The target was a PIN domain-containing protein from Eggerthellaceae. Its binding site was a largely hydrophobic surface formed by helices, a strand and neighbouring loops, with acidic side chains alongside. The binder was a nanobody of 116 residues.

Target sequence: MRAFLDTNVILDYLLDSRGSFHDPAVQLMKLVASGWMEAGFSTSQATDLYYSLRKAAGDETARRCLRGLFALCELYPTPPSACVDALELPIADYEGAVQIETARANGCEFIITRNLRDFEDSSVPYIDPVGFLALFH

Starting nanobody sequence: EVQLQASGGGLVQAGGSLRLSCAASRSLSEFFAQGWYRQAPGKQRELVASILFSGTTFYPDSVKGRFAISRDNAENTVYLQMNSLKPEDTAVYYCNTYKTGEGNFWGQGTQVTVSS

Here is the predicted structure of the unmutated complex.
Amino acid sequence: MRAFLDTNVILDYLLDSRGSFHDPAVQLMKLVASGWMEAGFSTSQATDLYYSLRKAAGDETARRCLRGLFALCELYPTPPSACVDALELPIADYEGAVQIETARANGCEFIITRNLRDFEDSSVPYIDPVGFLALFH
Amino acid sequence: EVQLQASGGGLVQAGGSLRLSCAASRSLSEFFAQGWYRQAPGKQRELVASILFSGTTFYPDSVKGRFAISRDNAENTVYLQMNSLKPEDTAVYYCNTYKTGEGNFWGQGTQVTVSS
């Protein structure tokens, strides 16, 4: 089973300041760490993750978190076609559209995101972390 | 706005088998996943099998190797094959289906009783 992780789900995992979103993201990443499922994120998300982590916790922590993510997760290449094709999607958030096209290009079965409204027109199936965990617990 | 009808429960001796069925009033292809849950008296409802839209299945260790979930999209029906039944499998069994953004839709329960 191969999943694509939305940027906010990864930040929810890494930052305990994310309130009620943090614990579901931690439980999800335990499934990944155990090898129960394969999950990853795109090369186009890596810089966004760094800047958000650096802002929240500084450069040293941001780099340590990224090293951990690269060891735990798949890193899916964002092909040039994903960026171009994302412009034509009926998705208001271009970043979300690039994630959808990258997930499709890398054969991800679904996207895990808490921003369900932003993914309503996604051709790749999507689910939130709480909903996903409920299917297995 | 989806109706789920579970059936196939009953009384069976330990080591026996049962097959549960769950018929849906709408196409199961509209949903992310289906599942079978069970609840014994005084216990919390627990998952025993799930199947994703892709056909990928999951089983907790307590039933792995004994239970099998399947889906027939043409008949809008989900099945649970239960083999090597034990007294601790005695429970009311519920089917459900999950739609992203709308949540879970539950069927009526069907009683499974396993005598020693």

All structures and outcomes described here were predicted by computation, and none was measured in an experiment. Residues are numbered sequentially along each chain, not by an antibody convention.

In the starting model, all three of the nanobody's complementarity-determining regions (CDRs) met the target. Phe32 of CDR1 lay against target Phe110, Pro125, Tyr126, Ile127 and Leu135. In CDR2, Phe53 touched target Glu109, Phe110 and Pro125, while Leu52 and Phe58 met target Phe136. Tyr98 and Thr100 of CDR3 covered the surface around target Ile127. Each mutant was made from, and compared with, the best design so far, called the baseline.

The first mutant combined phenylalanine 32 to serine with tyrosine 98 to phenylalanine, and it came out far behind in the prediction. It could not be placed reliably on the target. Serine lacked the ring that had rested among the target's hydrophobic residues, and phenylalanine lacked the hydroxyl for a hydrogen bond to target Asp128. Either loss might have contributed.

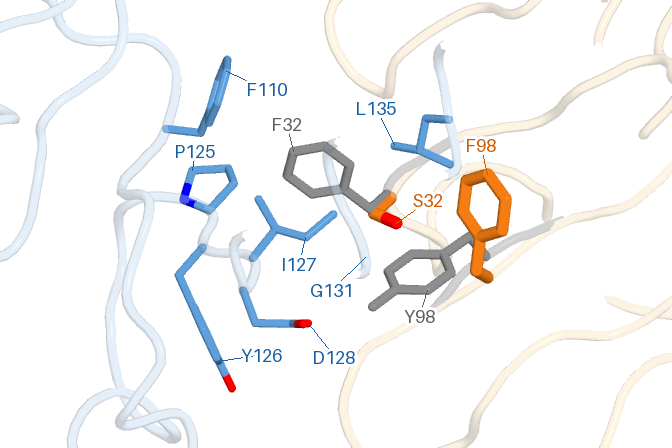
Phenylalanine 32 to serine and tyrosine 98 to phenylalanine are overlaid on the baseline pose, with old side chains gray, new ones orange and target residues, including Phe110, Ile127 and Asp128, blue. Only one of the repeated predictions is pictured each time, with dashes for its possible hydrogen bonds; a bond that most other predictions lack is treated as absent in the text.

Phenylalanine 32 to tyrosine was next paired with phenylalanine 58 to proline. The predicted effect was strongly negative, and no dependable pose emerged. Proline removed a ring that had touched target Trp36 and Phe136 and may have strained the backbone, while tyrosine brought a polar group to a nonpolar contact. The pair could not distinguish these explanations.

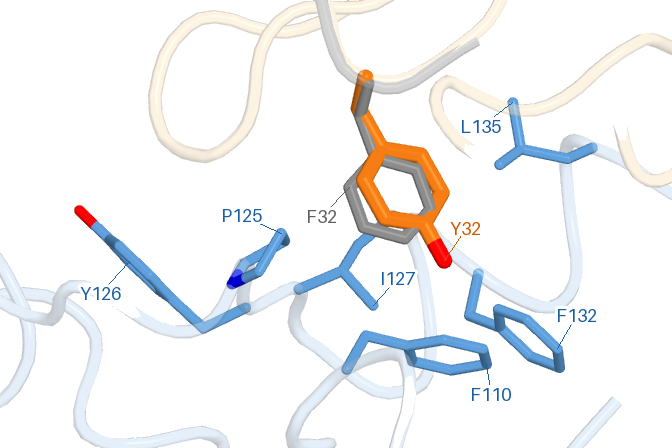
Phenylalanine 32 to tyrosine is overlaid on the baseline pose near target Phe110, Ile127 and Phe132.

Phenylalanine 58 to leucine, made alone, was expected to reduce affinity. Leucine still reached target Trp36 and Phe136, and binder Leu52 gained a contact with target Met1. Leucine may have fitted these aromatic partners less well, although the contacts gave no clear reason for the decline.

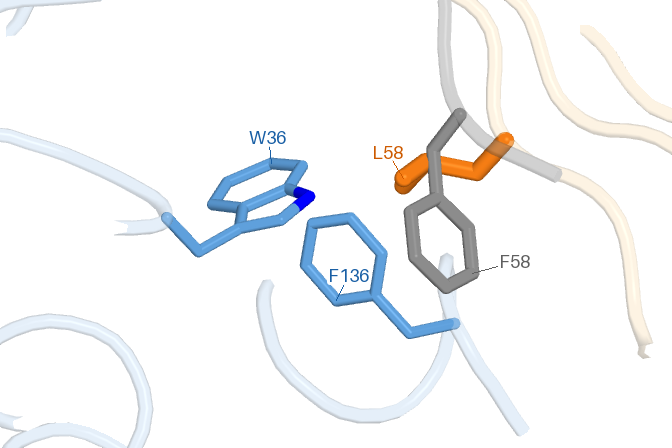
Phenylalanine 58 to leucine is shown beside target Trp36 and Phe136.

With phenylalanine 32 to tyrosine as the only mutation, the modelled interface deteriorated sharply. One added hydroxyl was enough to leave the nanobody without a reliable pose. The hydrophobic patch around target Phe110, Ile127 and Leu135 probably offered it neither room nor a hydrogen-bonding partner. Burying an unpaired hydroxyl is costly because it gives up its bonds to water.

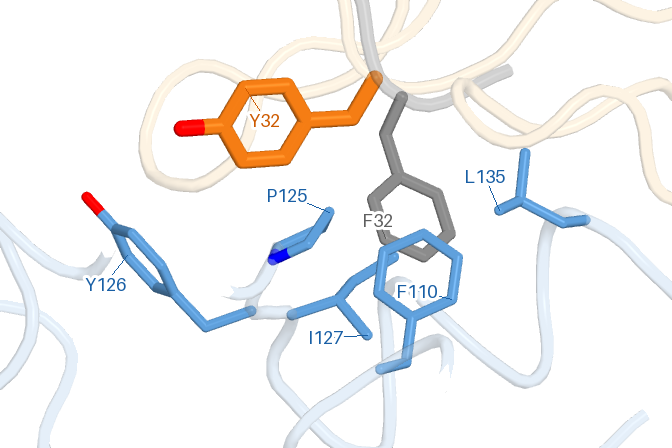
Phenylalanine 32 to tyrosine is shown among target Phe110, Pro125, Tyr126, Ile127 and Leu135.

The mutant carrying leucine 52 to tyrosine came out behind in the prediction. Leucine had touched target Phe136, and the larger tyrosine also reached Met1 and Trp36. However, binder Ser50 lost its hydrogen bond to the backbone of target Leu135, suggesting that the ring was accommodated at the expense of the fit nearby.

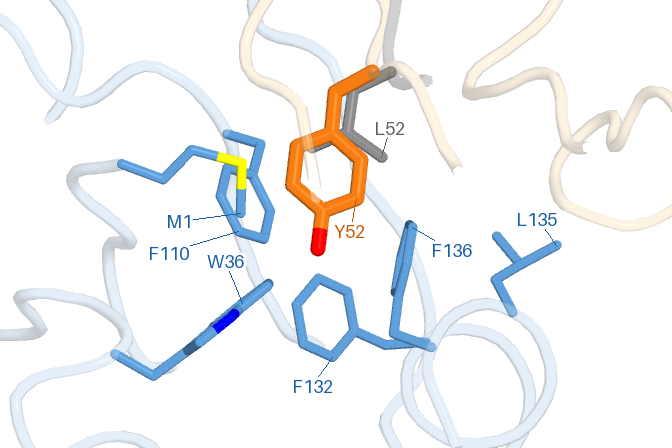
Leucine 52 to tyrosine appears with target Met1, Trp36, Leu135 and Phe136.

Combining phenylalanine 32 to tyrosine with threonine 56 to arginine had a large negative predicted effect. Binder Thr56 had made no persistent contact, and the mutant's placement was too uncertain to assign any to arginine. Tyrosine 32 had already caused such a decline alone, and the arginine did not rescue it.

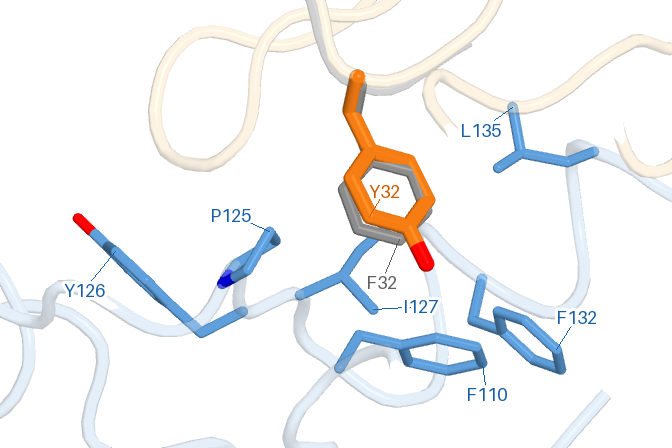
Phenylalanine 32 to tyrosine is superimposed on the baseline pose beside target Phe110, Pro125 and Leu135.

When tyrosine 98 was changed to leucine, the modelled interface deteriorated. Leucine preserved the packing against target Ile127 and Leu135, but it no longer reached Gly131 and could not form the hydrogen bond to Asp128. Glycine leaves a helix surface exposed, and a flat ring probably covered that spot better than a shorter, branched side chain.

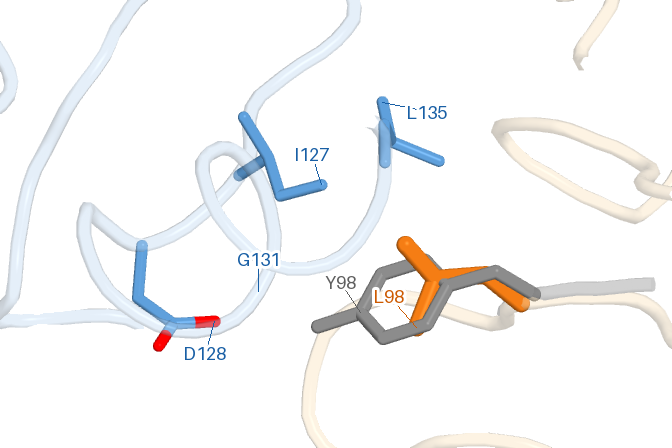
Tyrosine 98 to leucine is shown against target Ile127, Asp128, Gly131 and Leu135.

Serine 54 to arginine came out about level in the prediction. Serine had only grazed target Glu109, whereas arginine lay against it and hydrogen-bonded to the backbone of target Cys108. Binder Thr56 gained a bond to Glu109, binder Tyr37 replaced Ser50 in bonding to the backbone of target Leu135, and binder Leu52 replaced Phe53 against target Phe110. The rearrangement brought no evident net benefit, so the starting design remained the baseline.

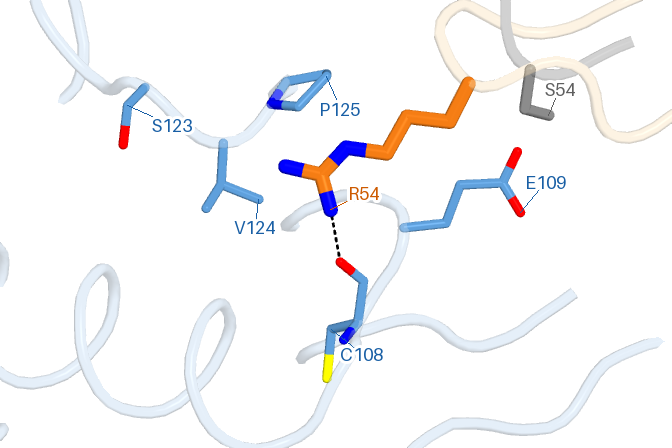
Serine 54 to arginine is shown near target Cys108, Glu109 and Pro125.

Phenylalanine 53 to arginine was expected to enhance affinity. Phenylalanine had contacted target Glu109, Phe110 and Pro125, and arginine kept only Pro125. Its neighbours gained, however, as binder Leu52 settled against target Met1 and Phe110 and binder Ser54 hydrogen-bonded to Glu109. Binder Ala33 and Ser50 lost their interactions with target Leu135, and Tyr98 lost its bond to target Asp128. A positive side chain may have suited the surroundings of acidic Glu109 and let CDR2 sit better, although no salt bridge was seen. This mutant became the baseline, and Arg53 was carried forward.

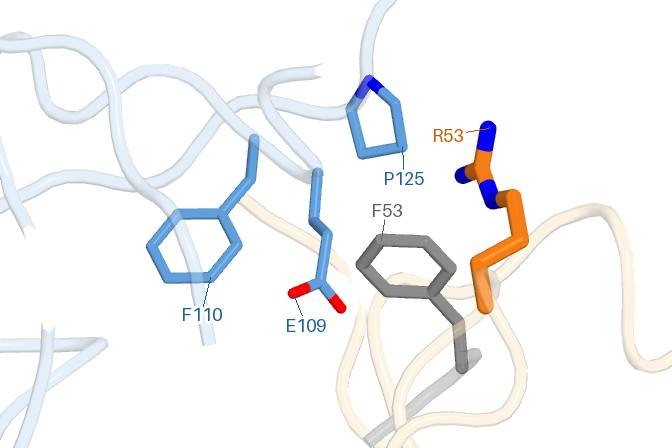
Phenylalanine 53 to arginine appears beside target Glu109, Phe110 and Pro125.

On this baseline, tyrosine 98 to phenylalanine together with threonine 100 to serine fell far behind in the prediction. Phe98 retained the contacts with target Ile127 and Leu135 and added Gly131. Ser100 kept the hydrogen bond to the backbone of target Tyr126 but lost touch with target Leu116. That loss was a plausible contributor, though it did not obviously explain so large a decline.

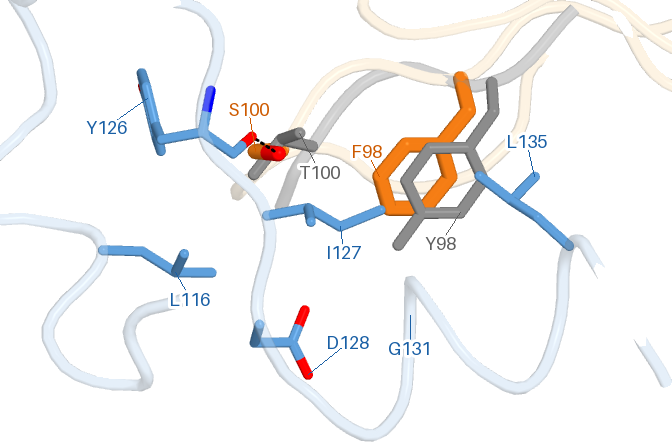
Tyrosine 98 to phenylalanine and threonine 100 to serine are shown with target Leu116, Tyr126, Ile127 and Gly131.

For lysine 99 to glutamine with glycine 101 to proline, the predicted effect was strongly negative. Neither residue at position 99 engaged the target steadily, and proline lost only glycine's glancing contact with target Leu116. Direct contacts therefore explained little. Proline may have restricted the shape of CDR3, but the removal of lysine's charge could also have mattered.

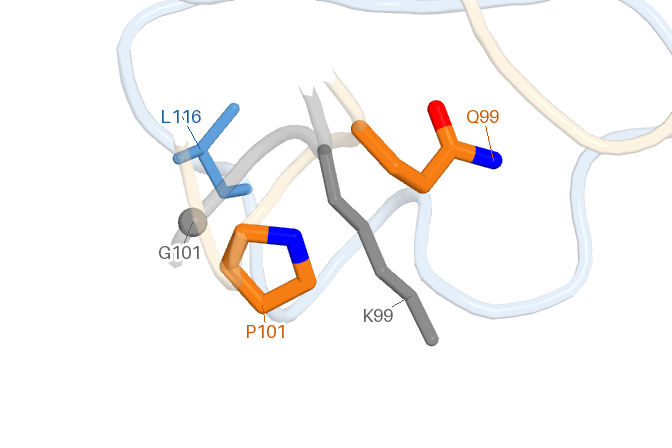
Lysine 99 to glutamine and glycine 101 to proline are shown with target Leu116.

The next mutant joined phenylalanine 32 to leucine with phenylalanine 58 to tryptophan and was expected to reduce affinity greatly. It had no trustworthy pose, although both positions stayed hydrophobic. Leucine may have underfilled the space by target Phe110 and Ile127, or tryptophan may have crowded target Trp36 and Phe136.

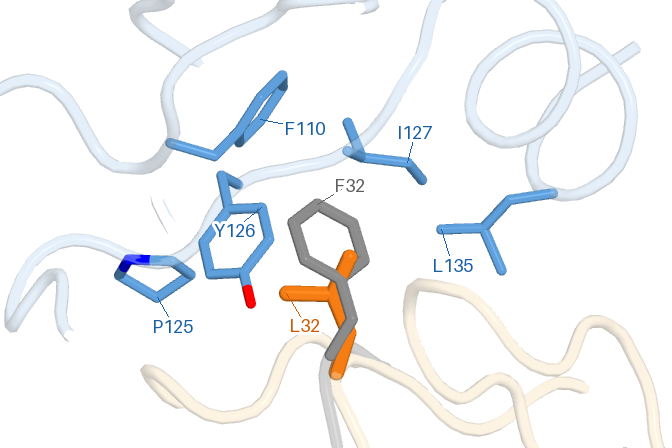
Phenylalanine 32 to leucine is shown among target Phe110, Pro125, Ile127 and Leu135.

Phenylalanine 32 to valine, accompanied by threonine 56 to arginine, came out far behind in the prediction. Again the nanobody's position was uncertain. Valine was probably too short to span the surface that the ring had covered. In this baseline Thr56 hydrogen-bonded to target Glu109, so its replacement may have carried a separate cost.

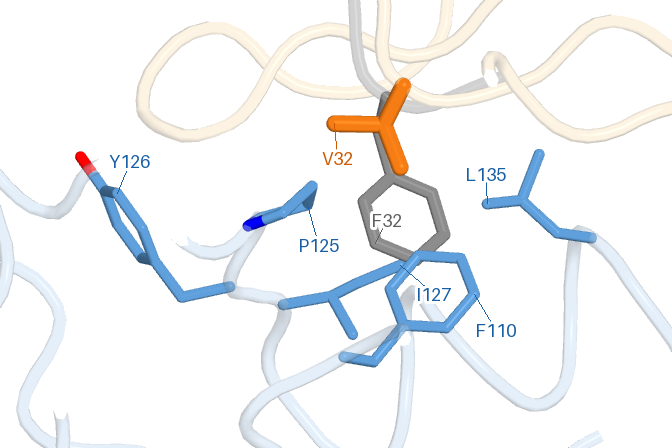
Phenylalanine 32 to valine appears with target Phe110, Pro125, Ile127 and Leu135.

After threonine 100 to serine was combined with asparagine 104 to glutamate, the modelled interface deteriorated. Ser100 held on to target Tyr126 but not Leu116, while position 104 merely exchanged a faint contact with target Leu135 for one with Ala134. Binder Phe58 gained a contact with target Met1, and Tyr98 recovered its bond to target Asp128, but these gains evidently did not compensate.

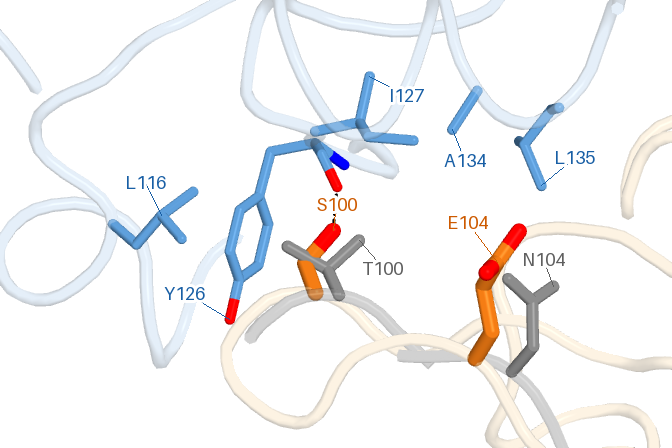
Threonine 100 to serine and asparagine 104 to glutamate are shown near target Leu116, Tyr126, Ala134 and Leu135.

Threonine 100 to serine by itself had a negative predicted effect. The bond to the backbone of target Tyr126 survived, and the contact with Leu116 again disappeared. Because the two side chains differ by a methyl group, the comparison suggested that threonine supplied useful nonpolar packing as well as a hydrogen bond.

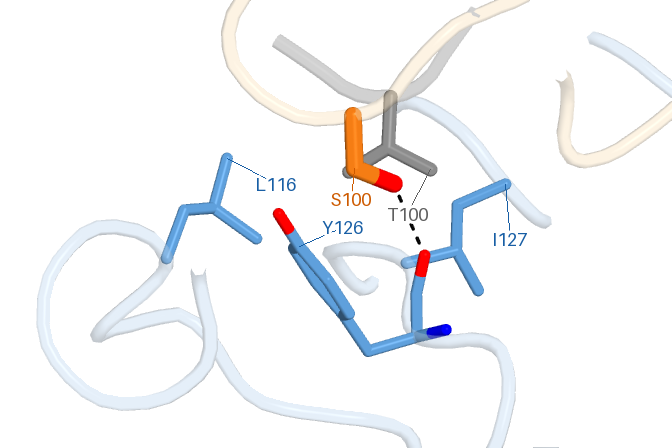
Threonine 100 to serine is shown beside target Leu116, Tyr126 and Ile127.

Phenylalanine 58 to valine with tyrosine 98 to phenylalanine came out ahead in the prediction. Val58 kept target Phe136 but gave up Trp36, and Phe98 added target Gly131 to its contacts with Ile127 and Leu135. Tyr98 had no bond to target Asp128 in the baseline, so its hydroxyl may have been dispensable. Neither mutation was tested alone, however, and Phe98 had fared badly alongside Ser100, so the gain could be assigned only to the pair. Both joined Arg53 in the new baseline.

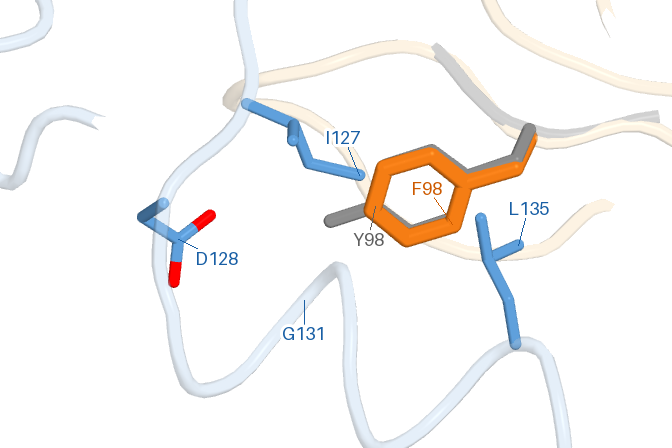
Tyrosine 98 to phenylalanine is shown against target Ile127, Asp128, Gly131 and Leu135.

Leucine 52 to methionine and serine 54 to asparagine together made the modelled interface deteriorate severely, leaving no reliable pose. Leu52 had rested against target Met1 and Phe110, and Ser54 had hydrogen-bonded to target Glu109. Both replacements preserved the general chemistry but were longer, so one or both may have upset the local geometry.

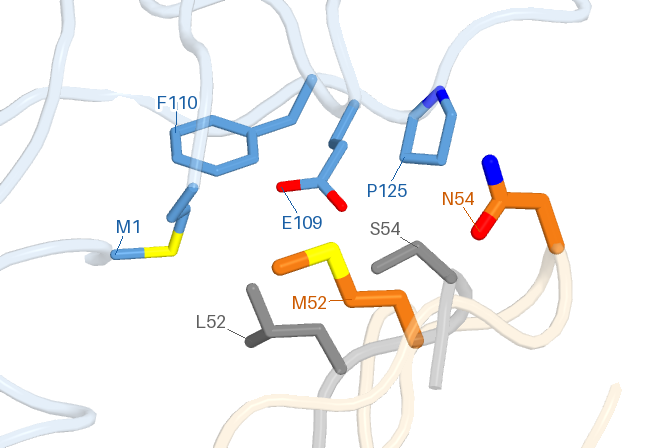
Leucine 52 to methionine and serine 54 to asparagine appear with target Met1, Glu109, Phe110 and Pro125.

Threonine 56 to asparagine was expected to reduce affinity. Asparagine maintained the hydrogen bond to target Glu109 and also packed against that residue, so the contacts did not account for the result. Threonine was retained.

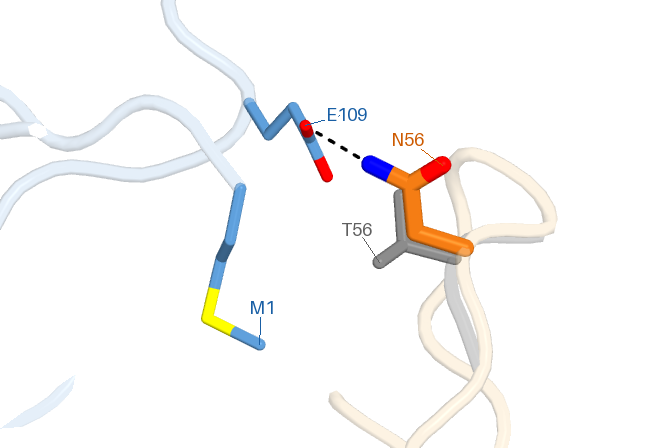
Threonine 56 to asparagine is shown near target Met1 and Glu109.

The best design overall carried phenylalanine 53 to arginine, phenylalanine 58 to valine and tyrosine 98 to phenylalanine. It came out far ahead of the starting nanobody in the prediction, and its interface was modelled with confidence.

Final nanobody sequence: EVQLQASGGGLVQAGGSLRLSCAASRSLSEFFAQGWYRQAPGKQRELVASILRSGTTVYPDSVKGRFAISRDNAENTVYLQMNSLKPEDTAVYYCNTFKTGEGNFWGQGTQVTVSS

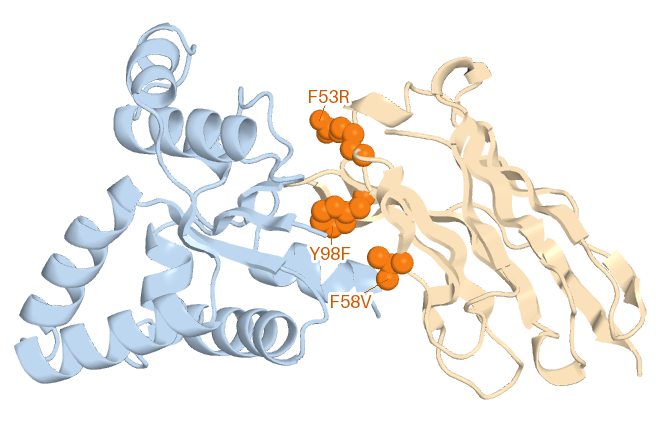
The final complex is shown with the target in pale blue, the nanobody in pale orange and the side chains that differ from the start as orange spheres.

Taken together, the predictions favored a binder that placed phenylalanine at position 32, against target Phe110, Pro125, Tyr126, Ile127 and Leu135. They also favored an aromatic ring at position 98, over target Ile127, Gly131 and Leu135, and threonine at position 100, where it could both bond to the backbone of target Tyr126 and reach Leu116. Valine at position 58 was favored in combination with Phe98, and it shared target Phe136 with binder Leu47 and Ser50. Framework residue Tyr37 added a hydrogen bond to the backbone of target Leu135.

Near target Glu109, the preferred binder surface was more polar, with arginine at position 53 and the small hydrogen-bonding residues Ser54 and Thr56, while Leu52 covered target Met1 and Phe110. Among single mutations, the predictions disfavored tyrosine at 32 most strongly, and also tyrosine at 52, asparagine at 56, leucine at 58 or 98, and serine at 100. Smaller residues at 32, proline at 58 or 101, and longer side chains at 52 and 54 together also looked best avoided, though that evidence came only from paired mutations.